# A nanobody against the helices and acidic loop of an ATP-binding protein

A tyrosine on one helix of the target met three side chains of the starting nanobody, near a set of acidic residues, a hydrophobic patch and a charged loop. The target was an ATP-binding protein from the Bacteroidota/Chlorobiota group, possibly a single domain of it. All structures and binding outcomes here were computed, not measured.

Target sequence: MKISRNISIRNRIEETVAVNNLVEETALEAGFLQKDVYDILIALDEILSNIVYYAYPNGKEGIIDIRIEMEGDDLTVSFIDEGIAFDPLAKADPDLAVPVEDREIGGLGIFIVKKLMNRVVYTREAGKNILVISKTKHGVNNGN

Starting nanobody: EVQLVESGGGLVQAGGSLRLSCVASGINIRISIMAWYRQPPGNERDWVATIVRGIKLYADSVKGRFTVSRDNAKNTLYLQMNSLEPEDTATYYCWDRRHRIWGQGTLVTVSS

This is the structural model for those sequences.
Amino acid sequence: MKISRNISIRNRIEETVAVNNLVEETALEAGFLQKDVYDILIALDEILSNIVYYAYPNGKEGIIDIRIEMEGDDLTVSFIDEGIAFDPLAKADPDLAVPVEDREIGGLGIFIVKKLMNRVVYTREAGKNILVISKTKHGVNNGN
Amino acid sequence: EVQLVESGGGLVQAGGSLRLSCVASGINIRISIMAWYRQPPGNERDWVATIVRGIKLYADSVKGRFTVSRDNAKNTLYLQMNSLEPEDTATYYCWDRRHRIWGQGTLVTVSS
Repeated sequence: MKISRNISIRNRIEETVAVNNLVEETALEAGFLQKDVYDILIALDEILSNIVYYAYPNGKEGIIDIRIEMEGDDLTVSFIDEGIAFDPLAKADPDLAVPVEDREIGGLGIFIVKKLMNRVVYTREAGKNILVISKTKHGVNNGN
Repeated sequence: EVQLVESGGGLVQAGGSLRLSCVASGINIRISIMAWYRQPPGNERDWVATIVRGIKLYADSVKGRFTVSRDNAKNTLYLQMNSLEPEDTATYYCWDRRHRIWGQGTLVTVSS
């Protein structure tokens, strides 16, 4: 099965709902179990909130492009922004000016995403942050 | 319109137990990364526990004594605190990671 969908949002937390809805719809259409859909949505929220809060500092507005692809048993979601270089997979910056609640506690944010997803990859290319996550569908009998 | 309301704090003797609640509105706790933090008097907020799906994580200082849980039907987060020590005295806060929203806190005092 092949599915390909795209959505662009501004870096505003309230706009992430549209991305959640599209990813949820696509994952369910692709036959993911509800428990796997919840995992995808949680990882999605963590990544989107990090981009919204950190990729465009000082109140700068920006665009986040999201690509959703289903190929074989793999759902892949790609996040592209043109903000400052920000690898959400890296450990938290030791700068204590960041609020305590936003500092990584043993890499908590990345630990959660990696625990829930099968693949997570970050690349910085041509002034763009590109983050890719993938979840592999664990089937039940869908053909019967 | 996201709101978190903590309750269940109070005075307890060392070795005792308390159960804290955090009622959430405006979010779906089932698919949220939620946490408990605490702020001892005169100190910064410290992380206590995090819950997301079936994953539960604890600070070393509370492992084995505290249990985080949730009731999805009531949209409520819980913190069960056992074997309380005077060092656990703090204002306890519920926190939603996505919105960076805190509750107003509930005070726990552990007397020796």

Numbering runs sequentially along each chain, without an antibody scheme. Every change was made in the binder, and each mutant was built on and compared with the baseline, the best design up to that point.

## CDR1 and CDR2 around the target's Y38

R30->V in CDR1 with R53->K in CDR2 ranked higher than the start. V30 gave up the arginine's hydrogen bond to the target's Y38 but still lay against it. K53 lost contact with Y38, kept the salt bridge to the target's D39 and the packing on I42, and added a hydrogen bond to the K35 backbone. Either change could have supplied the gain, and both entered the baseline.

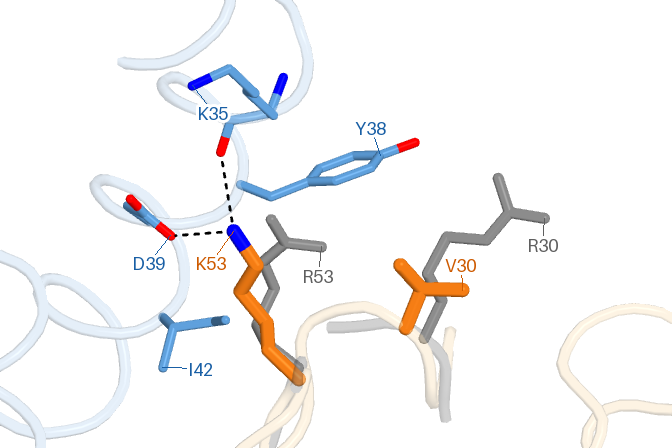
R53->K and R30->V beside the target's K35, Y38, D39 and I42, with old side chains in gray, new ones in orange and target residues in blue. In every panel, a dashed line is a polar contact in that particular model; the text goes by what most predictions agree on, which may be fewer bonds.

## CDR3 and the target's D45 and E46

The CDR3 changes R97->Y and R98->Y were predicted to be strongly deleterious. R97 had formed a salt bridge with the target's E46, while R98 paired with D45 and hydrogen-bonded to T16. The mutant had no reliable pose, plausibly because tyrosines cannot balance those carboxylates.

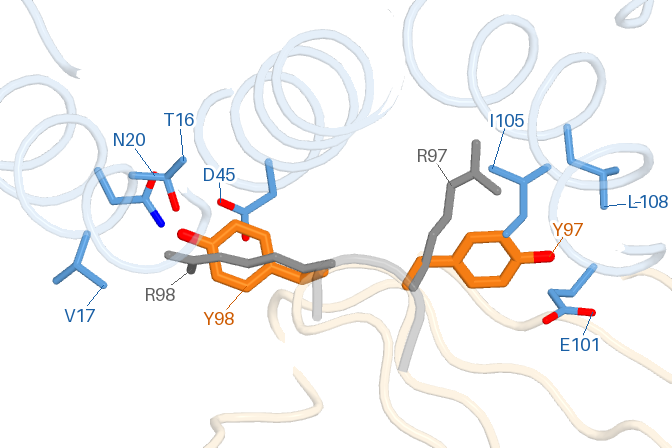
R97->Y and R98->Y overlaid on the baseline pose, near the target's T16, N20 and D45.

With I31->Q in CDR1, V52->I in CDR2 and R97->L, predicted affinity decreased sharply. I31 had rested on the target's Y38 and L41, and V52 on I42 and I112. Added polarity, added bulk or the missing partner for E46 could each explain why no dependable complex emerged.

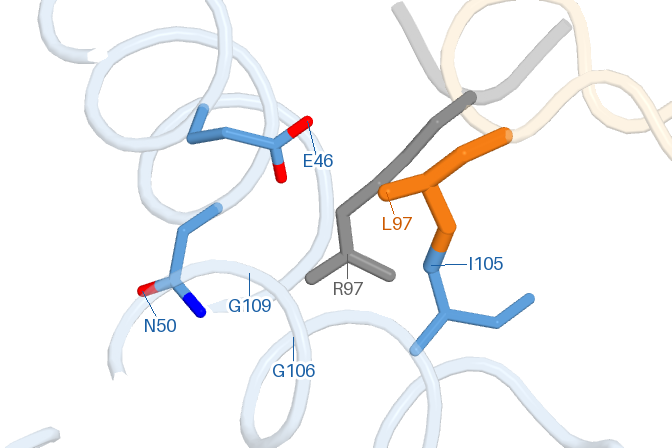
R97->L near the target's E46, N50 and I105.

L57->D in CDR2, combined with R97->E and R100->E in CDR3, ranked far lower. L57 had covered the target's L108 and F111, and R100 had hydrogen-bonded to N50 and leaned on Y53. The binding mode became uncertain, as might be expected from placing acids against a hydrophobic patch and an already negative surface.

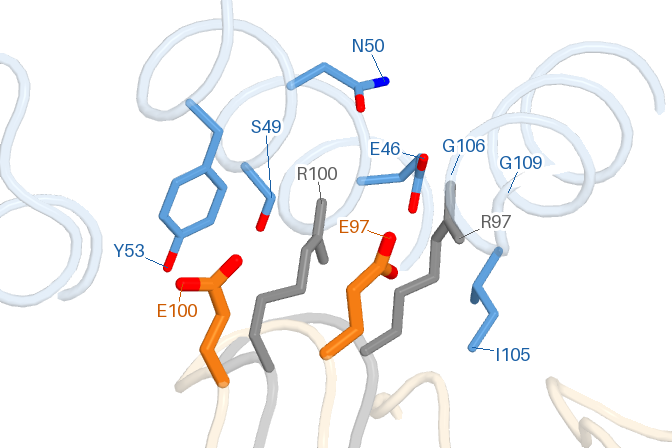
R97->E and R100->E near the target's E46, N50 and Y53.

The mutant carrying I31->H and R100->F was much inferior by the score. Histidine replaced an aliphatic contact with the target's Y38 and L41, and phenylalanine could not reproduce the hydrogen bond to N50. Placement was unreliable even with R97 intact, so that arginine alone did not secure the complex.

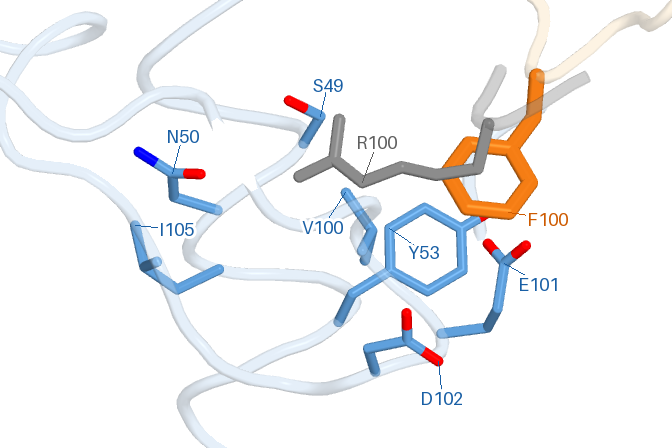
R100->F near the target's N50, Y53 and D102.

Pairing R97->F with R100->P was expected to hurt badly. This removed the side chains that bonded to the target's E46 and N50, and proline may also have constrained CDR3. The model settled on no trustworthy arrangement.

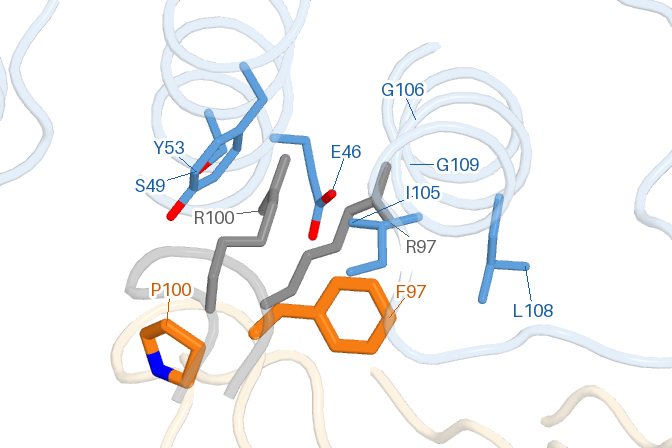
R97->F and R100->P near the target's E46, S49 and Y53.

For R97->I with R98->S, predicted affinity fell steeply. The target's D45 and E46 again lost their positive partners, and the pose was uncertain. Smaller replacements fared like the tyrosines, which pointed to lost charge more than crowding.

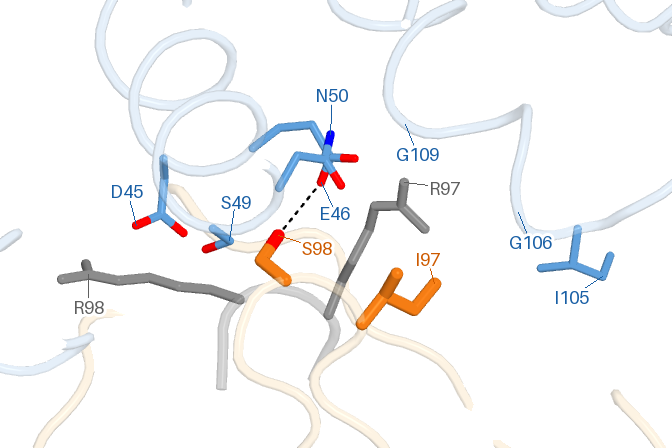
R97->I and R98->S near the target's D45, E46 and S49.

I31->S together with R97->Y ranked well below the baseline. Serine offered little surface for the target's Y38 and L41, and tyrosine no charge for E46. Without a credible pose, their effects could not be separated.

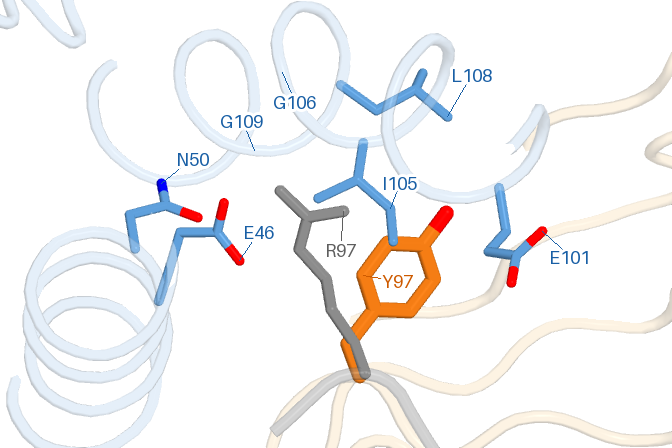
R97->Y overlaid on the baseline pose, near the target's E46, N50 and I105.

## The hydrophobic patch and the flanks of CDR3

I55->V and L57->V in CDR2, along with R98->K, were predicted to be strongly beneficial. Position 55 moved from the target's K115 to I112, and V57 kept L108 but left F111. K98 preserved the bonds to the target's D45 and T16, adding a hydrogen bond to N20 and packing on I13. Elsewhere, the binder's I31 reached I42, while its I33 lost E46 and I112 and its K53 lost the K35 backbone. Lysine's extra contacts were a plausible source of the gain, though no change was tested alone. All three were carried into a new baseline.

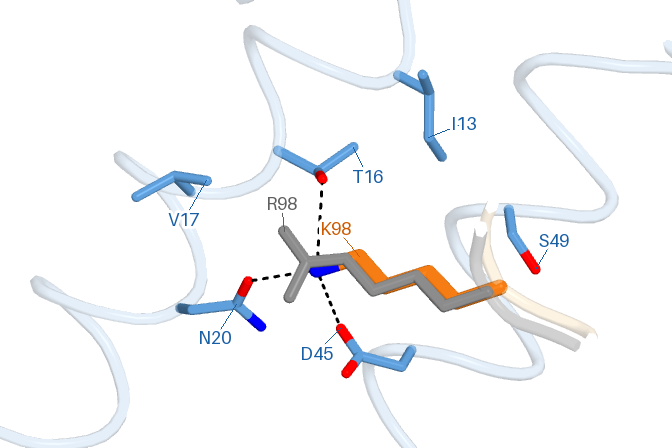
R98->K among the target's I13, T16, N20 and D45.

I31->L with W95->Y in CDR3 proved far inferior by the score. L31 still touched the target's Y38 and I42 but missed L41. Tryptophan had spanned E101, D102 and I105 in the target's loop, whereas the smaller tyrosine reached only E101. The pose shifted, and new contacts, including a salt bridge from the binder's framework E44 to R103, apparently did not compensate. Shape seemed to matter even in these conservative swaps.

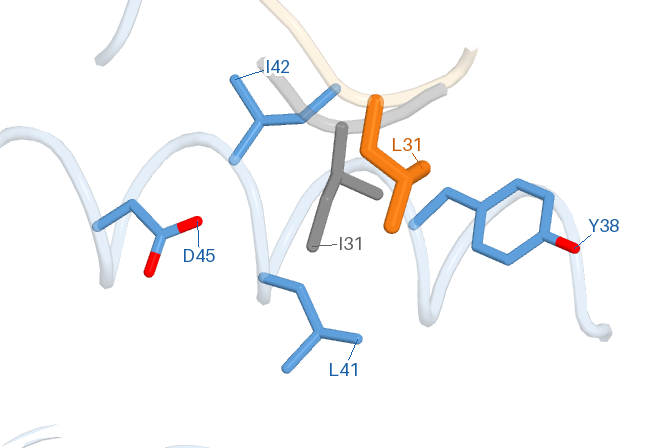
I31->L beside the target's Y38, L41 and I42.

Predicted affinity dropped greatly after V30->A and R97->L. V30 had touched the target's Y38, and R97 by now bridged both E46 and D102 while lying against I105. Leucine could offer packing but neither ion pair, a likely reason the mutant could not be placed with confidence.

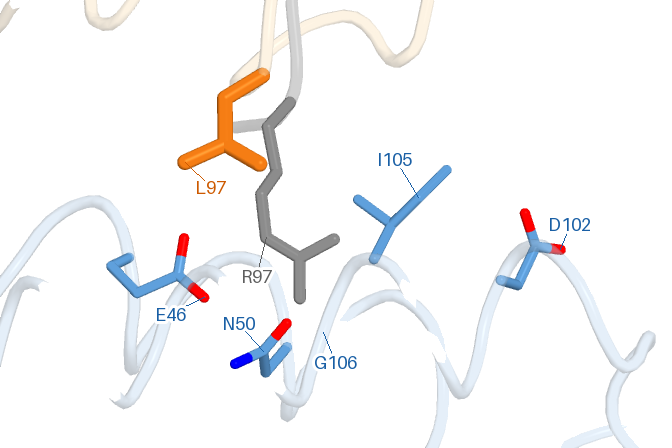
R97->L near the target's E46, D102 and I105.

W95->M, K98->E and R100->E together were predicted to be severely deleterious. Methionine replaced the broad ring on the target's loop, and glutamates replaced the partners of its D45 and D102. Charge repulsion probably contributed to the absence of a convincing complex.

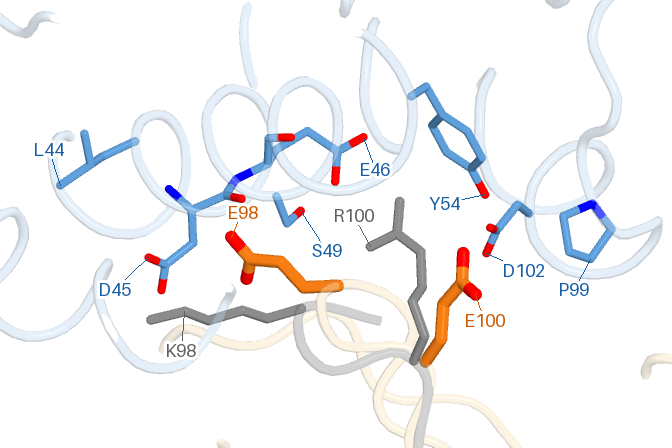
K98->E and R100->E overlaid on the baseline pose, near the target's D45, E46 and D102.

V52->M with R97->Y also ranked much lower. A longer side chain replaced the valine touching the target's L108 and I112, and the bridges to E46 and D102 were no longer possible. No reliable pose was found, and the accompanying loss of R97 left methionine's own effect unclear.

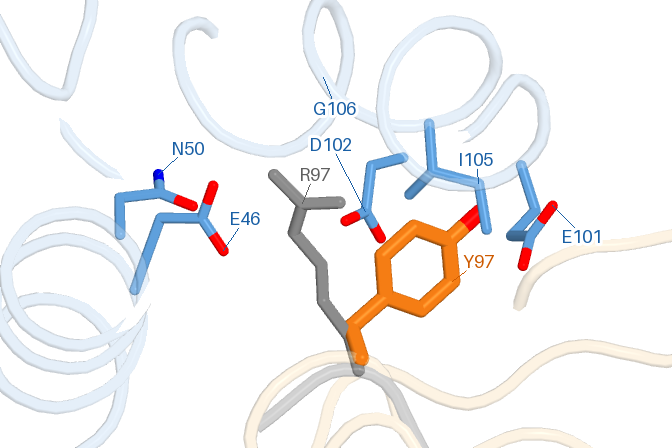
R97->Y overlaid on the baseline pose, near the target's E46, D102 and I105.

The combination of V52->A and R100->K was expected to help. A52 kept the target's I112 but not L108. K100 stayed on the target's Y53 and hydrogen-bonded to Y54, giving up bonds to S49, N50 and D102. The binder's I33 gained contacts with I42, E46 and I112, perhaps because alanine made room, although R97 lost its bridge to D102. The contacts did not clearly explain the net gain. This mutant became the baseline.

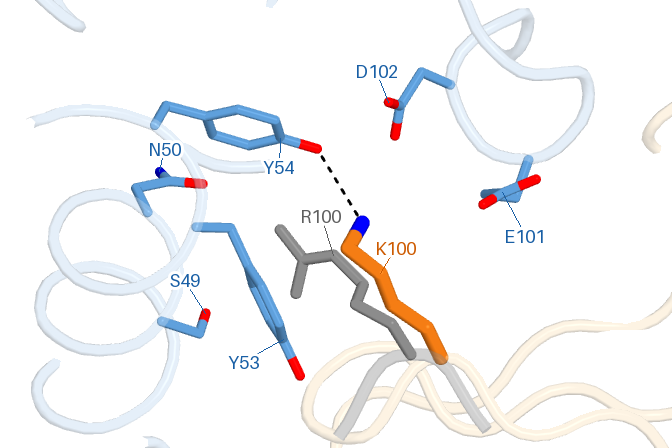
R100->K near the target's N50, Y53, Y54 and D102.

## The target's E104 and the neighbouring helices

Y58->V in CDR2 with R97->F ranked lower. Y58 had only grazed the target's I105, and valine made no consistent contact. Here a pose survived: F97 lay against the target's I105 and G109 and made a backbone hydrogen bond to S49. However, the salt bridges to E46 and E104 were gone, as was the bond from the binder's Y37 to E104. Hydrophobic packing seemed a poor substitute for this polar network.

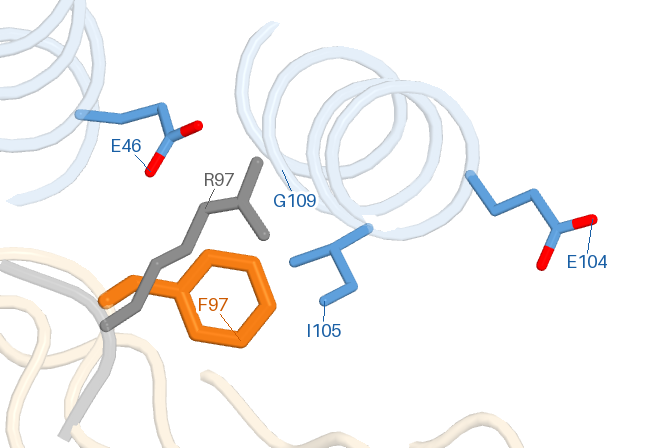
R97->F among the target's E46, E104, I105 and G109.

V30->I and I33->R in CDR1, plus Y58->K, decreased predicted affinity. I30 touched the target's Y38 as valine had, and K58 found no steady partner. R33 formed salt bridges with the target's E46 and E104 and reached L108, but left I42. The binder's R97 lost its bridge to E46 and its Y37 the bond to E104, suggesting that the new arginine competed for acids that were already paired.

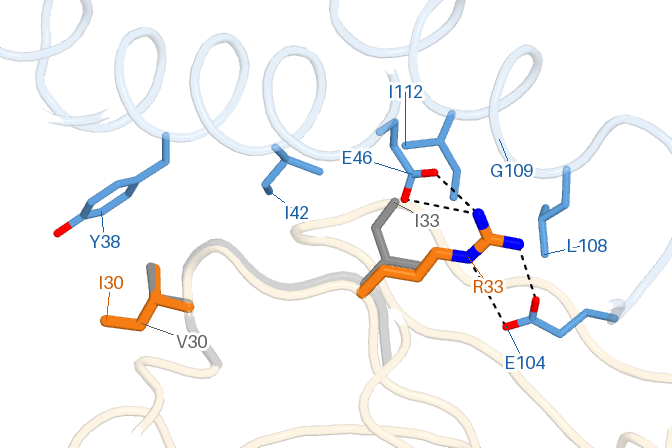
I33->R and V30->I near the target's Y38, I42, E46 and E104.

T50->H in CDR2, K53->V and K100->Y were jointly expected to hurt a great deal. T50 had hydrogen-bonded to the target's E104 and touched L108, K53 had bound D39 and the K35 backbone, and K100 had bonded to Y54. Disturbing three polar contacts at once may explain the uncertain placement.

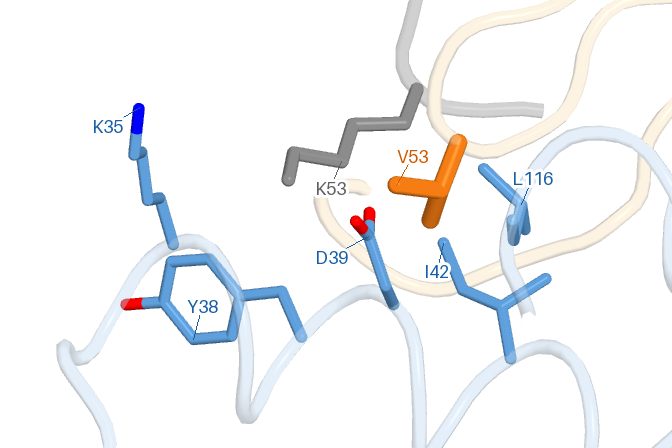
K53->V overlaid on the baseline pose, near the target's K35, Y38, D39 and I42.

V30->L with A52->P was markedly inferior by the score. The original residues had made modest contacts with the target's Y38 and I112, respectively, which hardly accounted for the loss of a reliable pose. Proline may have distorted CDR2, but leucine could not be excluded as a cause.

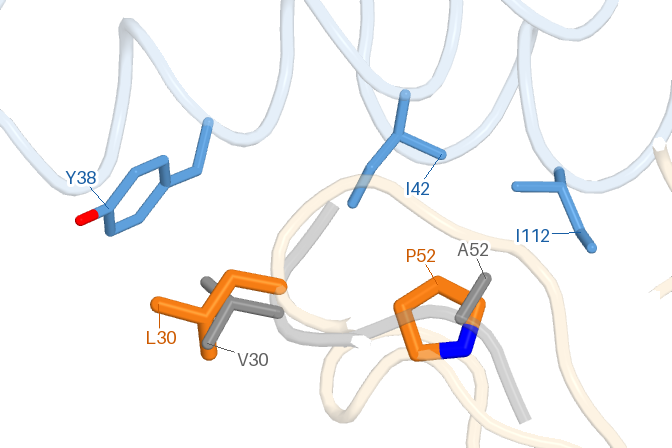
A52->P and V30->L near the target's Y38, I42 and I112.

## The whole interface

The best design carried R30->V, V52->A, R53->K, I55->V, L57->V, R98->K and R100->K. It ranked far higher than the start, and its interface was modelled with confidence.

Final nanobody: EVQLVESGGGLVQAGGSLRLSCVASGINIVISIMAWYRQPPGNERDWVATIAKGVKVYADSVKGRFTVSRDNAKNTLYLQMNSLEPEDTATYYCWDRKHKIWGQGTLVTVSS

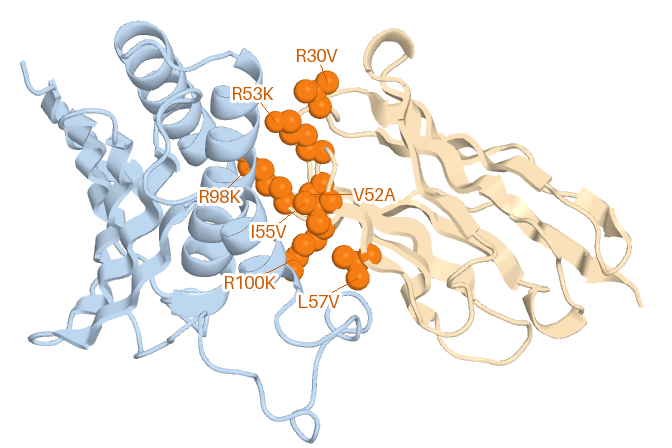
The final complex, with the target in pale blue, the binder in pale orange and side chains that differ from the start as orange spheres.

The predictions favored positive side chains facing this target's acids: binder R97 at E46 and E104, K98 at D45, and K53 at D39. Binder K100 added contacts with the target's Y53 and Y54. Every mutant lacking R97 ranked lower, although each also carried other changes.

Compact aliphatic residues suited the hydrophobic surfaces, with binder V30 and I31 on Y38, I33 on I42 and I112, A52 on I112, V55 on the side chain of K115, and V57 on L108 and F111. The target's loop was met by binder W95 and W102 at E101, and by hydrogen bonds from Y37 and T50 to E104.

The predictions argued against acidic or uncharged replacements for the CDR3 cations, polar residues at binder position 31, a larger residue or proline at 52, and an extra arginine competing for E46. Because the changes came in groups, these preferences remained inferences.